Nanobody variants against a streptococcal aspartyl-tRNA synthetase

The target, Streptococcus aspartyl-tRNA synthetase (possibly a single domain of it): MKMEFFGVMAFIMAVFNIGLSNKVEKLQFRMKKLEKINRKKGESMMSKMIQDLMGSKCQLMFESGVTEEYEIVDVDEEWLKLSRVDKKQQTEIRIVRIDSIRELKPIQ

The starting nanobody: EVQLLESGGGEVQPGGSLRLSCAASGFTIGDYLMSWYRQAPGKQREWVSTILDSGGAFYAESVKGRFTISRDNAKNTLYLQMSSLRAEDTAVYYCATPKDPDDFVYSGSIMYWGQGTLVTVKP

Computed backbone of the complex, before any changes:
């Protein structure tokens, strides 16, 4: 009966596929990381606008499409430090990449 | 496997200094945001500082001017130089990095955490 031969071949192919799956997962992780590293610094105009708005309350639209209000409290090349007081009167701090922001609009 | 191992905690007098270390393995520290957090007994864990991939850093207002975050990419190690220590700085200090480099930095972020190192500033 050829059951034993096909059983061995199926096992070998399963072990080979497990190894390939692990390599694919590692490559996908590295590619996602590289895509994020290759994200460009925000446009020169965006960086200048942000520096001018330091300490101001702003409306920010993120790449997700979500719009939120924060005060810009610090900036470094590619990163913003944002602050707001939530509904429970607690201060929320967020640090986001400038290039994750689609729109930035001062309030008031 | 991502691992973060803190060291350098201990007892100090008010006004004293300590340097904390966080040895990282399983990833390259220079490619990620790296943060320090602390948790005092009975308190929520709070953000202390984050070093950016640009080499710059952000600090909590309570530690700005007293603490300096840095890293040594050749040793894959994050540091926190603490000076002018106060009783309020007594806490377990953790290093952390987000699992997603684009999603960070407040209590809701999904993070890899170290085990922590205790810093005690005597009253």
């Amino acid at each position: 009966m050829k059951m034993e031969f096909f059983g061995v071949m199926a096992f070998i192919m399963a072990v080979f596929n497990i190894g390939l799956s692990n390599k694919v997962e590692k490559l996908q992780f590295r590619m996602k990381k590289l895509e994020k590293i290759n994200r460009k610094k925000g446009e020169s105009m965006m960086s200048k606008m942000i520096q001018d708005l330091m300490g101001s309350k702003c409306q920010l639209m993120f790449e997700s499409g979500v719009t939120e209000e924060y005060e810009i409290v610090d900036v470094d090349e590619e990163w913003l430090k944002l602050s707001r007081v939530d509904k429970k009167q607690q201060t929320e701090i967020r640090i986001v990449r400038i290039d994750s922001i689609r729109e930035l609009k001062p309030i008031q | 496997e991502v691992q973060l191992l803190e060291s350098g905690g201990g007892e100090v007098q008010p006004g004293g200094s300590l340097r904390l270390s966080c040895a990282a393995s399983g990833f390259t520290i220079g490619d990620y945001l790296m943060s320090w957090y602390r948790q005092a007994p009975g308190k929520q864990r709070e953000w202390v500082s984050t070093i950016l991939d640009s080499g710059g850093a952000f600090y909590a207002e309570s530690v700005k001017g007293r603490f300096t975050i840095s890293r040594d990419n050749a040793k894959n190690t994050l540091y926190l130089q603490m000076s002018s220590l106060r009783a309020e700085d007594t806490a377990v200090y953790y290093c952390a990095t987000p699992k997603d480099p684009d999603d960070f930095v407040y209590s809701g972020s999904i993070m890899y955490w170290g085990q922590g190192t205790l810093v005690t500033v005597k009253p």

The site lies mostly on the target's beta strands and nearby loops, where hydrophobic residues such as W79, I93 and I95 sit among charged ones such as D74, E78, K81, R94 and R97. Residues are numbered sequentially along each chain, not by an antibody scheme. Nothing here is measured: all structures and outcomes are computed.

F58W, in the binder's CDR2: keep or toss, binding-wise?

Prediction: Keep; binding improves. The starting nanobody cannot be placed reliably on the target, but this variant can. W58 forms a hydrogen bond to target D74 and lies against D74, V75, D76, W79, L80, K81 and I95. Tryptophan probably suits this patch because it offers both a broad ring surface and an NH donor, which phenylalanine lacks. This becomes the best design so far.

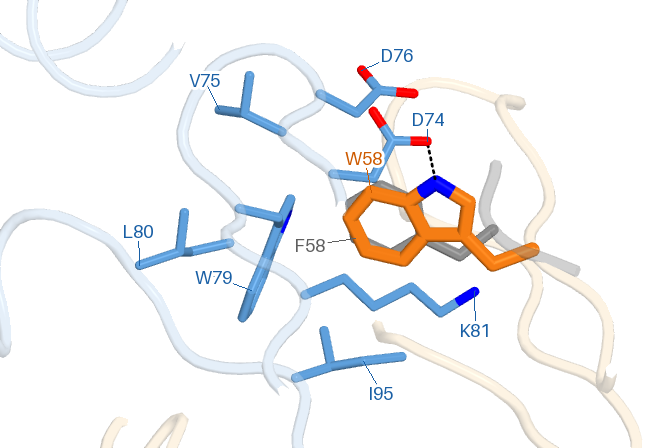
F58W, with the old side chain in gray, the new one in orange and target residues, including D74, W79 and I95, in blue. The close-ups each come from a single predicted structure, whose polar contacts are dashed; the text counts only contacts that most of the models share.

What is the expected affinity change for the W58H variant?

Prediction: A large decrease. The nanobody no longer has a dependable position on the target. Histidine can also donate a hydrogen bond, but its small ring presumably cannot cover the patch between target D74 and I95.

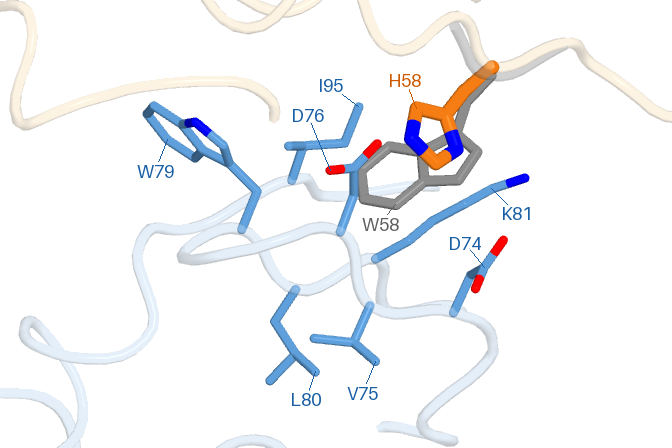
W58H beside target D74, W79 and I95.

Would W58Q tighten or loosen the modelled grip on the target?

Prediction: Loosen it greatly. No convincing complex forms. Glutamine has a donor but no ring, which suggests that hydrogen bonding ability alone cannot replace tryptophan's packing.

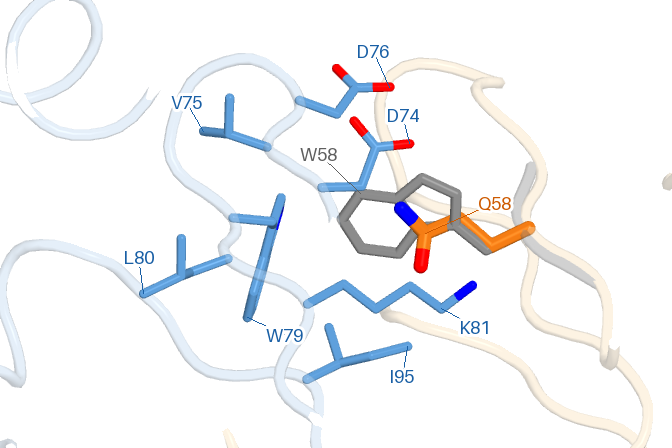
W58Q with target D74, D76 and K81.

L52G, also in CDR2: keep or toss?

Prediction: Toss; binding worsens sharply. Binder L52 rests against target D76 and W79, and with glycine there the whole placement becomes uncertain. The leucine probably gives the target's tryptophan a hydrophobic partner, which a residue without a side chain cannot do.

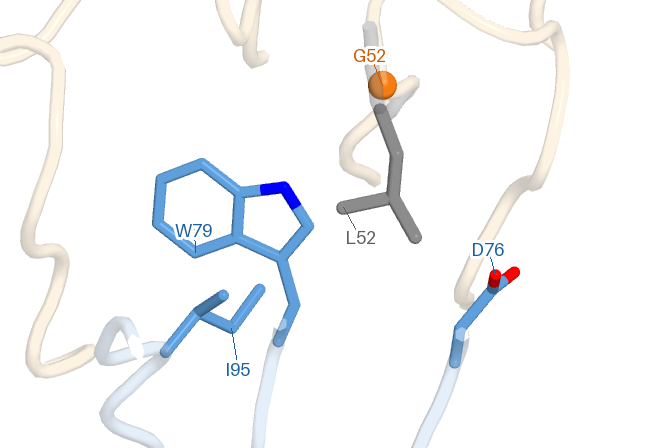
L52G near target D76, W79 and I95.

What affinity change is expected for W58M?

Prediction: A decrease. The setback is milder than with histidine or glutamine, though the binding position is again unreliable. Methionine may supply some hydrophobic bulk, but it has neither a flat ring nor a side-chain donor for target D74. W58 stays.

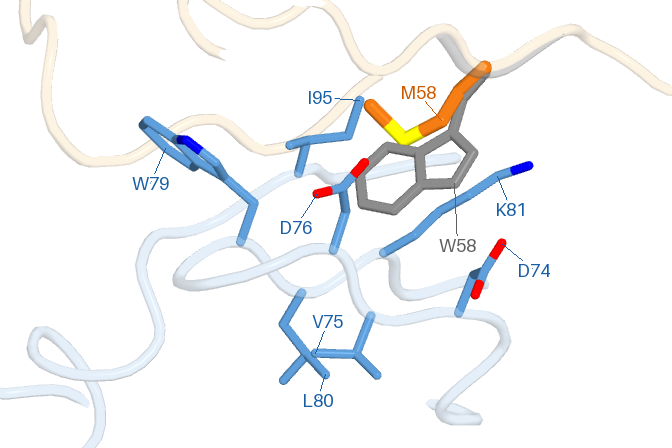
W58M among target D74, V75, W79 and L80.

Would V105G, in the binder's CDR3, tighten or loosen the predicted grip?

Prediction: Tighten it. V105 leans on target R94, whereas G105 only grazes E92, I93 and R94, and the binder's neighboring Y106 now settles against R94. Removing a branched side chain may give the loop the room or flexibility to bring the tyrosine in. V105G joins F58W in the best design so far.

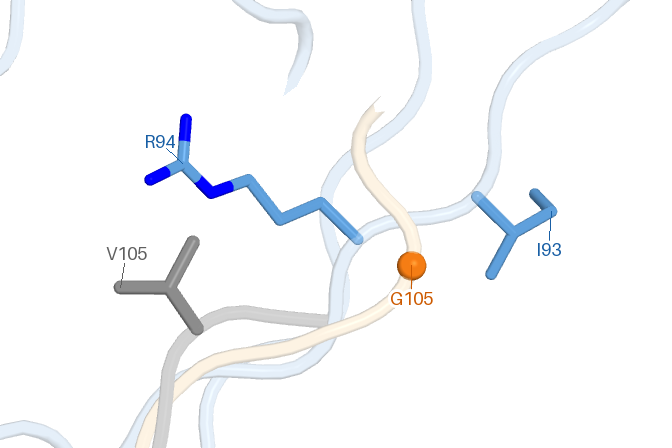
V105G next to target I93 and R94.

W58R: keep or toss, as far as binding goes?

Prediction: Toss; binding becomes much weaker. Arginine might seem a natural partner for target D74 and D76, yet no trustworthy arrangement emerges. The patch also holds hydrophobic residues and the positive K81, so a flexible, positively charged side chain is probably a poor substitute for the indole ring.

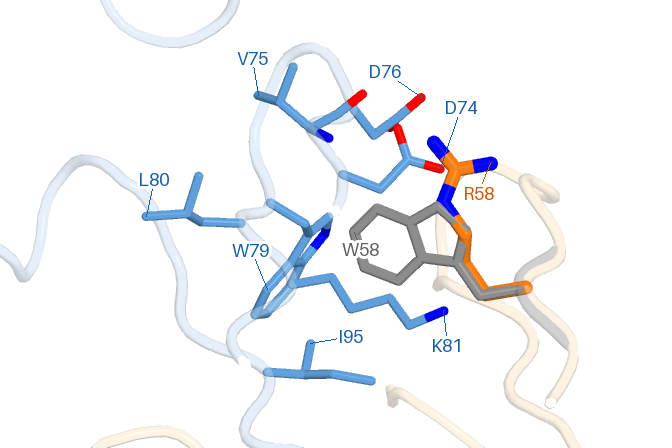
W58R with target D74, D76, W79 and K81.

What is the expected affinity change for F104L, in CDR3?

Prediction: A decrease. Like phenylalanine, leucine makes a backbone-to-backbone hydrogen bond with target I95 and packs against it. The difference appears next door, where binder D103 loses its contact with target V96. The phenyl ring may help seat this stretch of the loop, and F104 is retained.

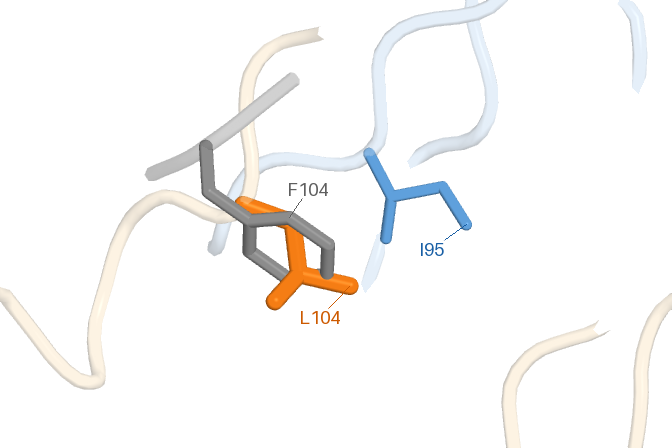
F104L alongside target I95.

Would W58F together with the CDR3 mutation D102G tighten or loosen the modelled grip?

Prediction: Loosen it greatly. The nanobody is left without a clear docking position. W58F restores the starting residue and gives up the donor for target D74, while D102G removes the carboxylate that forms a salt bridge with target R97. The reversion could be enough to explain the result, so the cost of D102G is unknown.

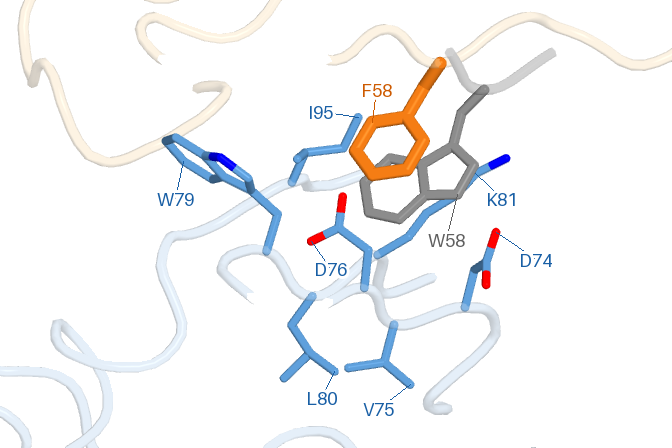
W58F with target D74, W79 and I95.

F104W with Y106D, both in CDR3: keep or toss?

Prediction: Toss; binding worsens greatly. In the best design so far, F104 sits on target I95 and Y106 on target R94, but this variant cannot be placed with confidence. Tryptophan may be too bulky at 104, or aspartate too small to replace the tyrosine ring. The pair does not separate these explanations.

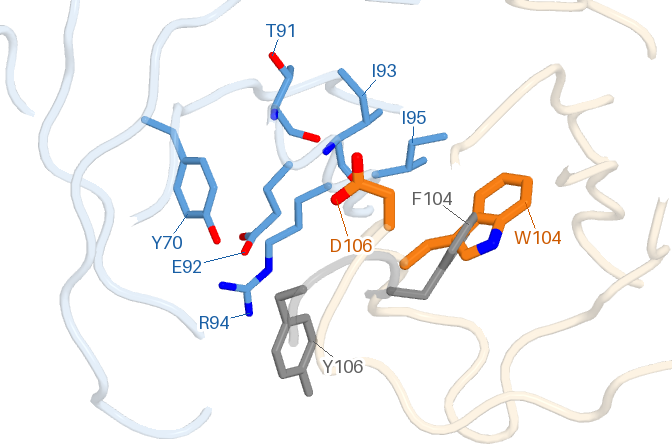
F104W and Y106D near target Y70, I93, R94 and I95.

What affinity change is expected when F104I accompanies Y106D?

Prediction: A decrease. Binder residue 104 loses its backbone hydrogen bond and packing with target I95 and meets S100 instead. Binder D106 only brushes target S64 and R94, despite a charge that complements the arginine, and D103 comes away from target V96. New salt bridges, from binder D53 to target K36 and binder D102 to target R39, apparently do not compensate. Neither mutation can be blamed alone.

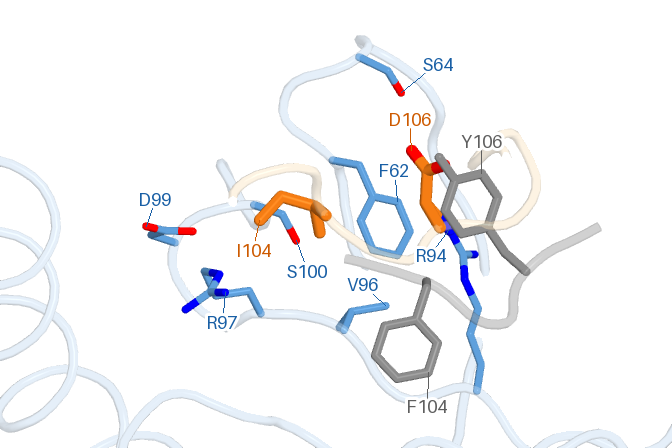
F104I and Y106D with target S64, R94, V96 and S100.

Would F104Y plus G105Y tighten or loosen the predicted hold on the target?

Prediction: Loosen it. Y104 leaves target I95, backbone bond included, for W79 and R97, while Y105 only skims target R94, I95 and V96. Binder D102 loses its backbone bond, packing and salt bridge with R97, although binder S107 gains a hydrogen bond to the backbone of target I93. Together, the tyrosines seem to disturb the loop's alignment with the target strand.

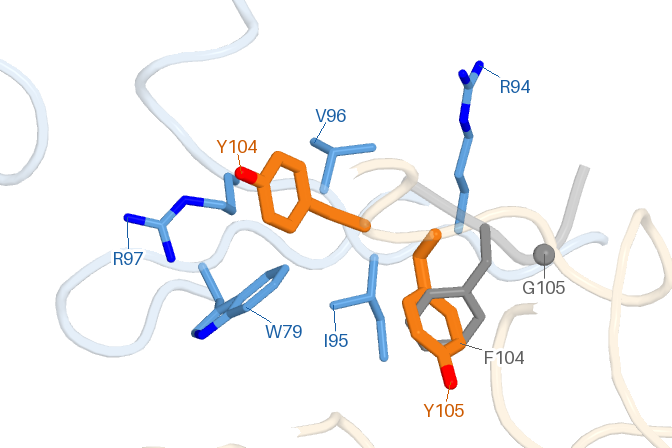
F104Y and G105Y beside target W79, R94, I95 and R97.

D103L, in CDR3: keep or toss, binding-wise?

Prediction: Toss; binding worsens. D103 forms a salt bridge with target R94 and touches V96, whereas leucine finds no lasting partner. The nanobody shifts, breaking the backbone bonds from binder D102 to target R97 and from binder F104 to target I95. D102 also stops packing against R97, while binder Y106 picks up target F62. The aspartate's charge probably helps hold the loop in register.

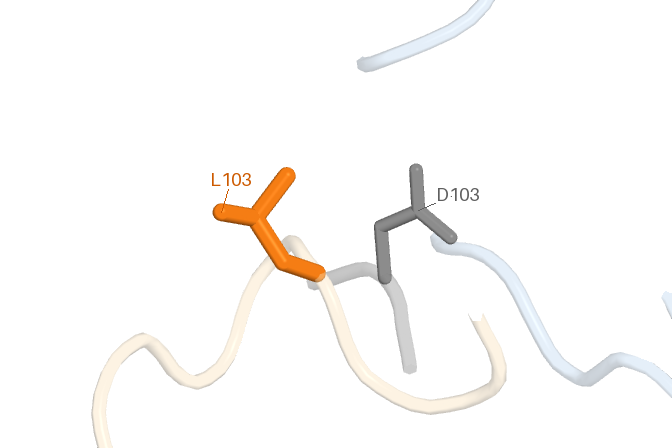
D103L, with no target residue near enough to be drawn.

What is the expected affinity change for W58Y combined with Y106W?

Prediction: A large decrease. Both positions stay aromatic, yet no reliable complex results. The pair alters the ring beside target D74 and W79 and the ring on target R94 at once, so by itself it cannot show which matters more.

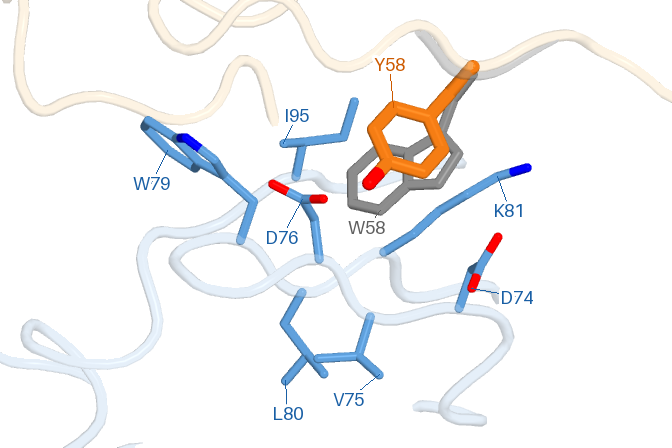
W58Y near target D74, W79 and K81.

Would W58Y alone tighten or loosen the modelled grip?

Prediction: Loosen it greatly. The placement is uncertain even with binder Y106 intact, so W58Y suffices for a large loss and the effect of Y106W remains open. Tyrosine has a ring and a donor, but their size and geometry probably cannot reproduce tryptophan's fit around target D74.

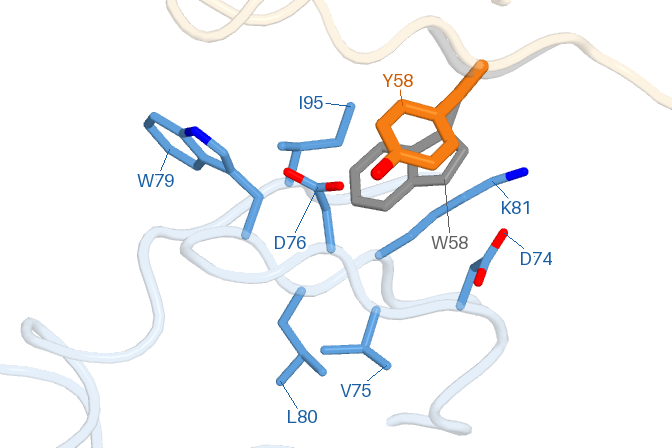
W58Y among target D74, V75, L80 and I95.

P101E, in CDR3: keep or toss?

Prediction: Toss; binding worsens. Proline makes only glancing contact with target W79, and glutamate does the same with W79 and R97, forming no salt bridge. These contacts do not explain the loss. One possibility is that proline's rigidity helps shape the loop.

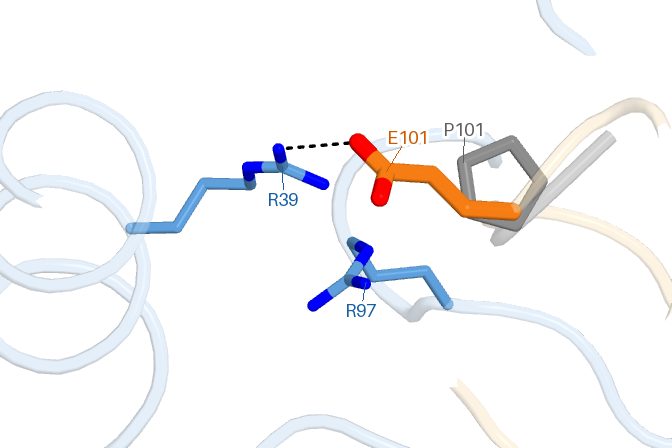
P101E with target R39 and R97.

What affinity change is expected for L33Q in CDR1 together with D53T in CDR2?

Prediction: A large increase. Q33 lies against target W79, as leucine does. D53 hydrogen bonds to W79 but puts a negative charge close to target E78; neutral T53 gives up that bond and only grazes W79. Binder L52 and W58 also lose contact with target D76. Relief of charge repulsion is a plausible reason for the gain, but neither mutation is tested alone, so the credit belongs to the pair. Both are carried forward.

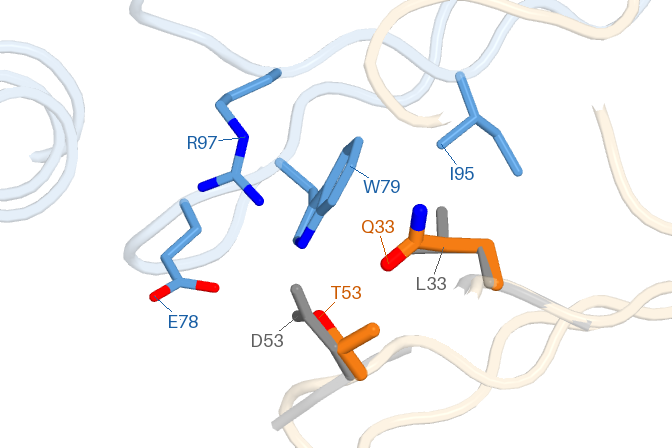
L33Q and D53T near target E78, W79, I95 and R97.

The best design overall carries L33Q, D53T, F58W and V105G. It is predicted to bind far better than the start, with moderate confidence in the modelled interface.

Its sequence: EVQLLESGGGEVQPGGSLRLSCAASGFTIGDYQMSWYRQAPGKQREWVSTILTSGGAWYAESVKGRFTISRDNAKNTLYLQMSSLRAEDTAVYYCATPKDPDDFGYSGSIMYWGQGTLVTVKP

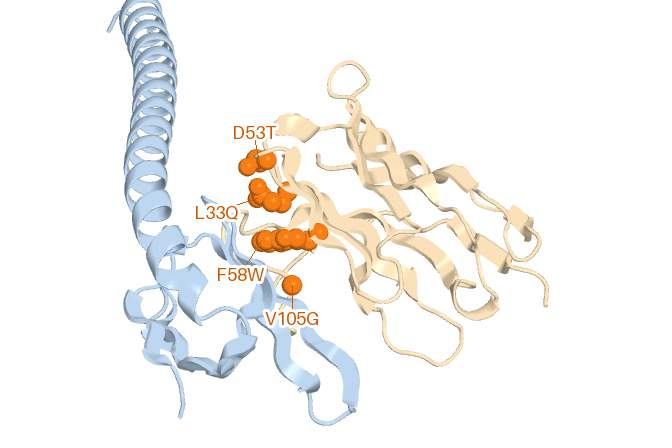
The whole final complex, with the target in pale blue, the binder in pale orange and side chains that differ from the start as orange spheres.

What does this target want from a binder?

The predictions most clearly favor tryptophan at binder position 58, hydrogen bonding to target D74 and covering the patch around V75, W79, L80, K81 and I95. Phenylalanine, tyrosine, histidine, glutamine, methionine and arginine all fare worse. Nearby, they favor a hydrophobic side chain such as L52 against target W79, along with the Q33 and T53 pair, which leaves position 53 uncharged near target E78.

In CDR3, they favor a loop that runs along the target strand, with backbone bonds from binder D102 to target R97 and binder F104 to target I95. The aspartates at 102 and 103 pair with target R97 and R94 respectively. Proline is preferred at 101, phenylalanine at 104 and glycine at 105, with Y106 resting on target R94. Further contacts, untested by mutation, join binder Q44 to target Q90, W47 to K81 and I93, T50 to I95, and the Y59 backbone to K81.

The predictions argue against replacing W58, stripping the side chain from position 52, making 103 hydrophobic, or changing CDR3 in ways that trade its backbone pairing for scattered new contacts. Adding a charge merely because an opposite one lies nearby on the target does not pay off in these variants.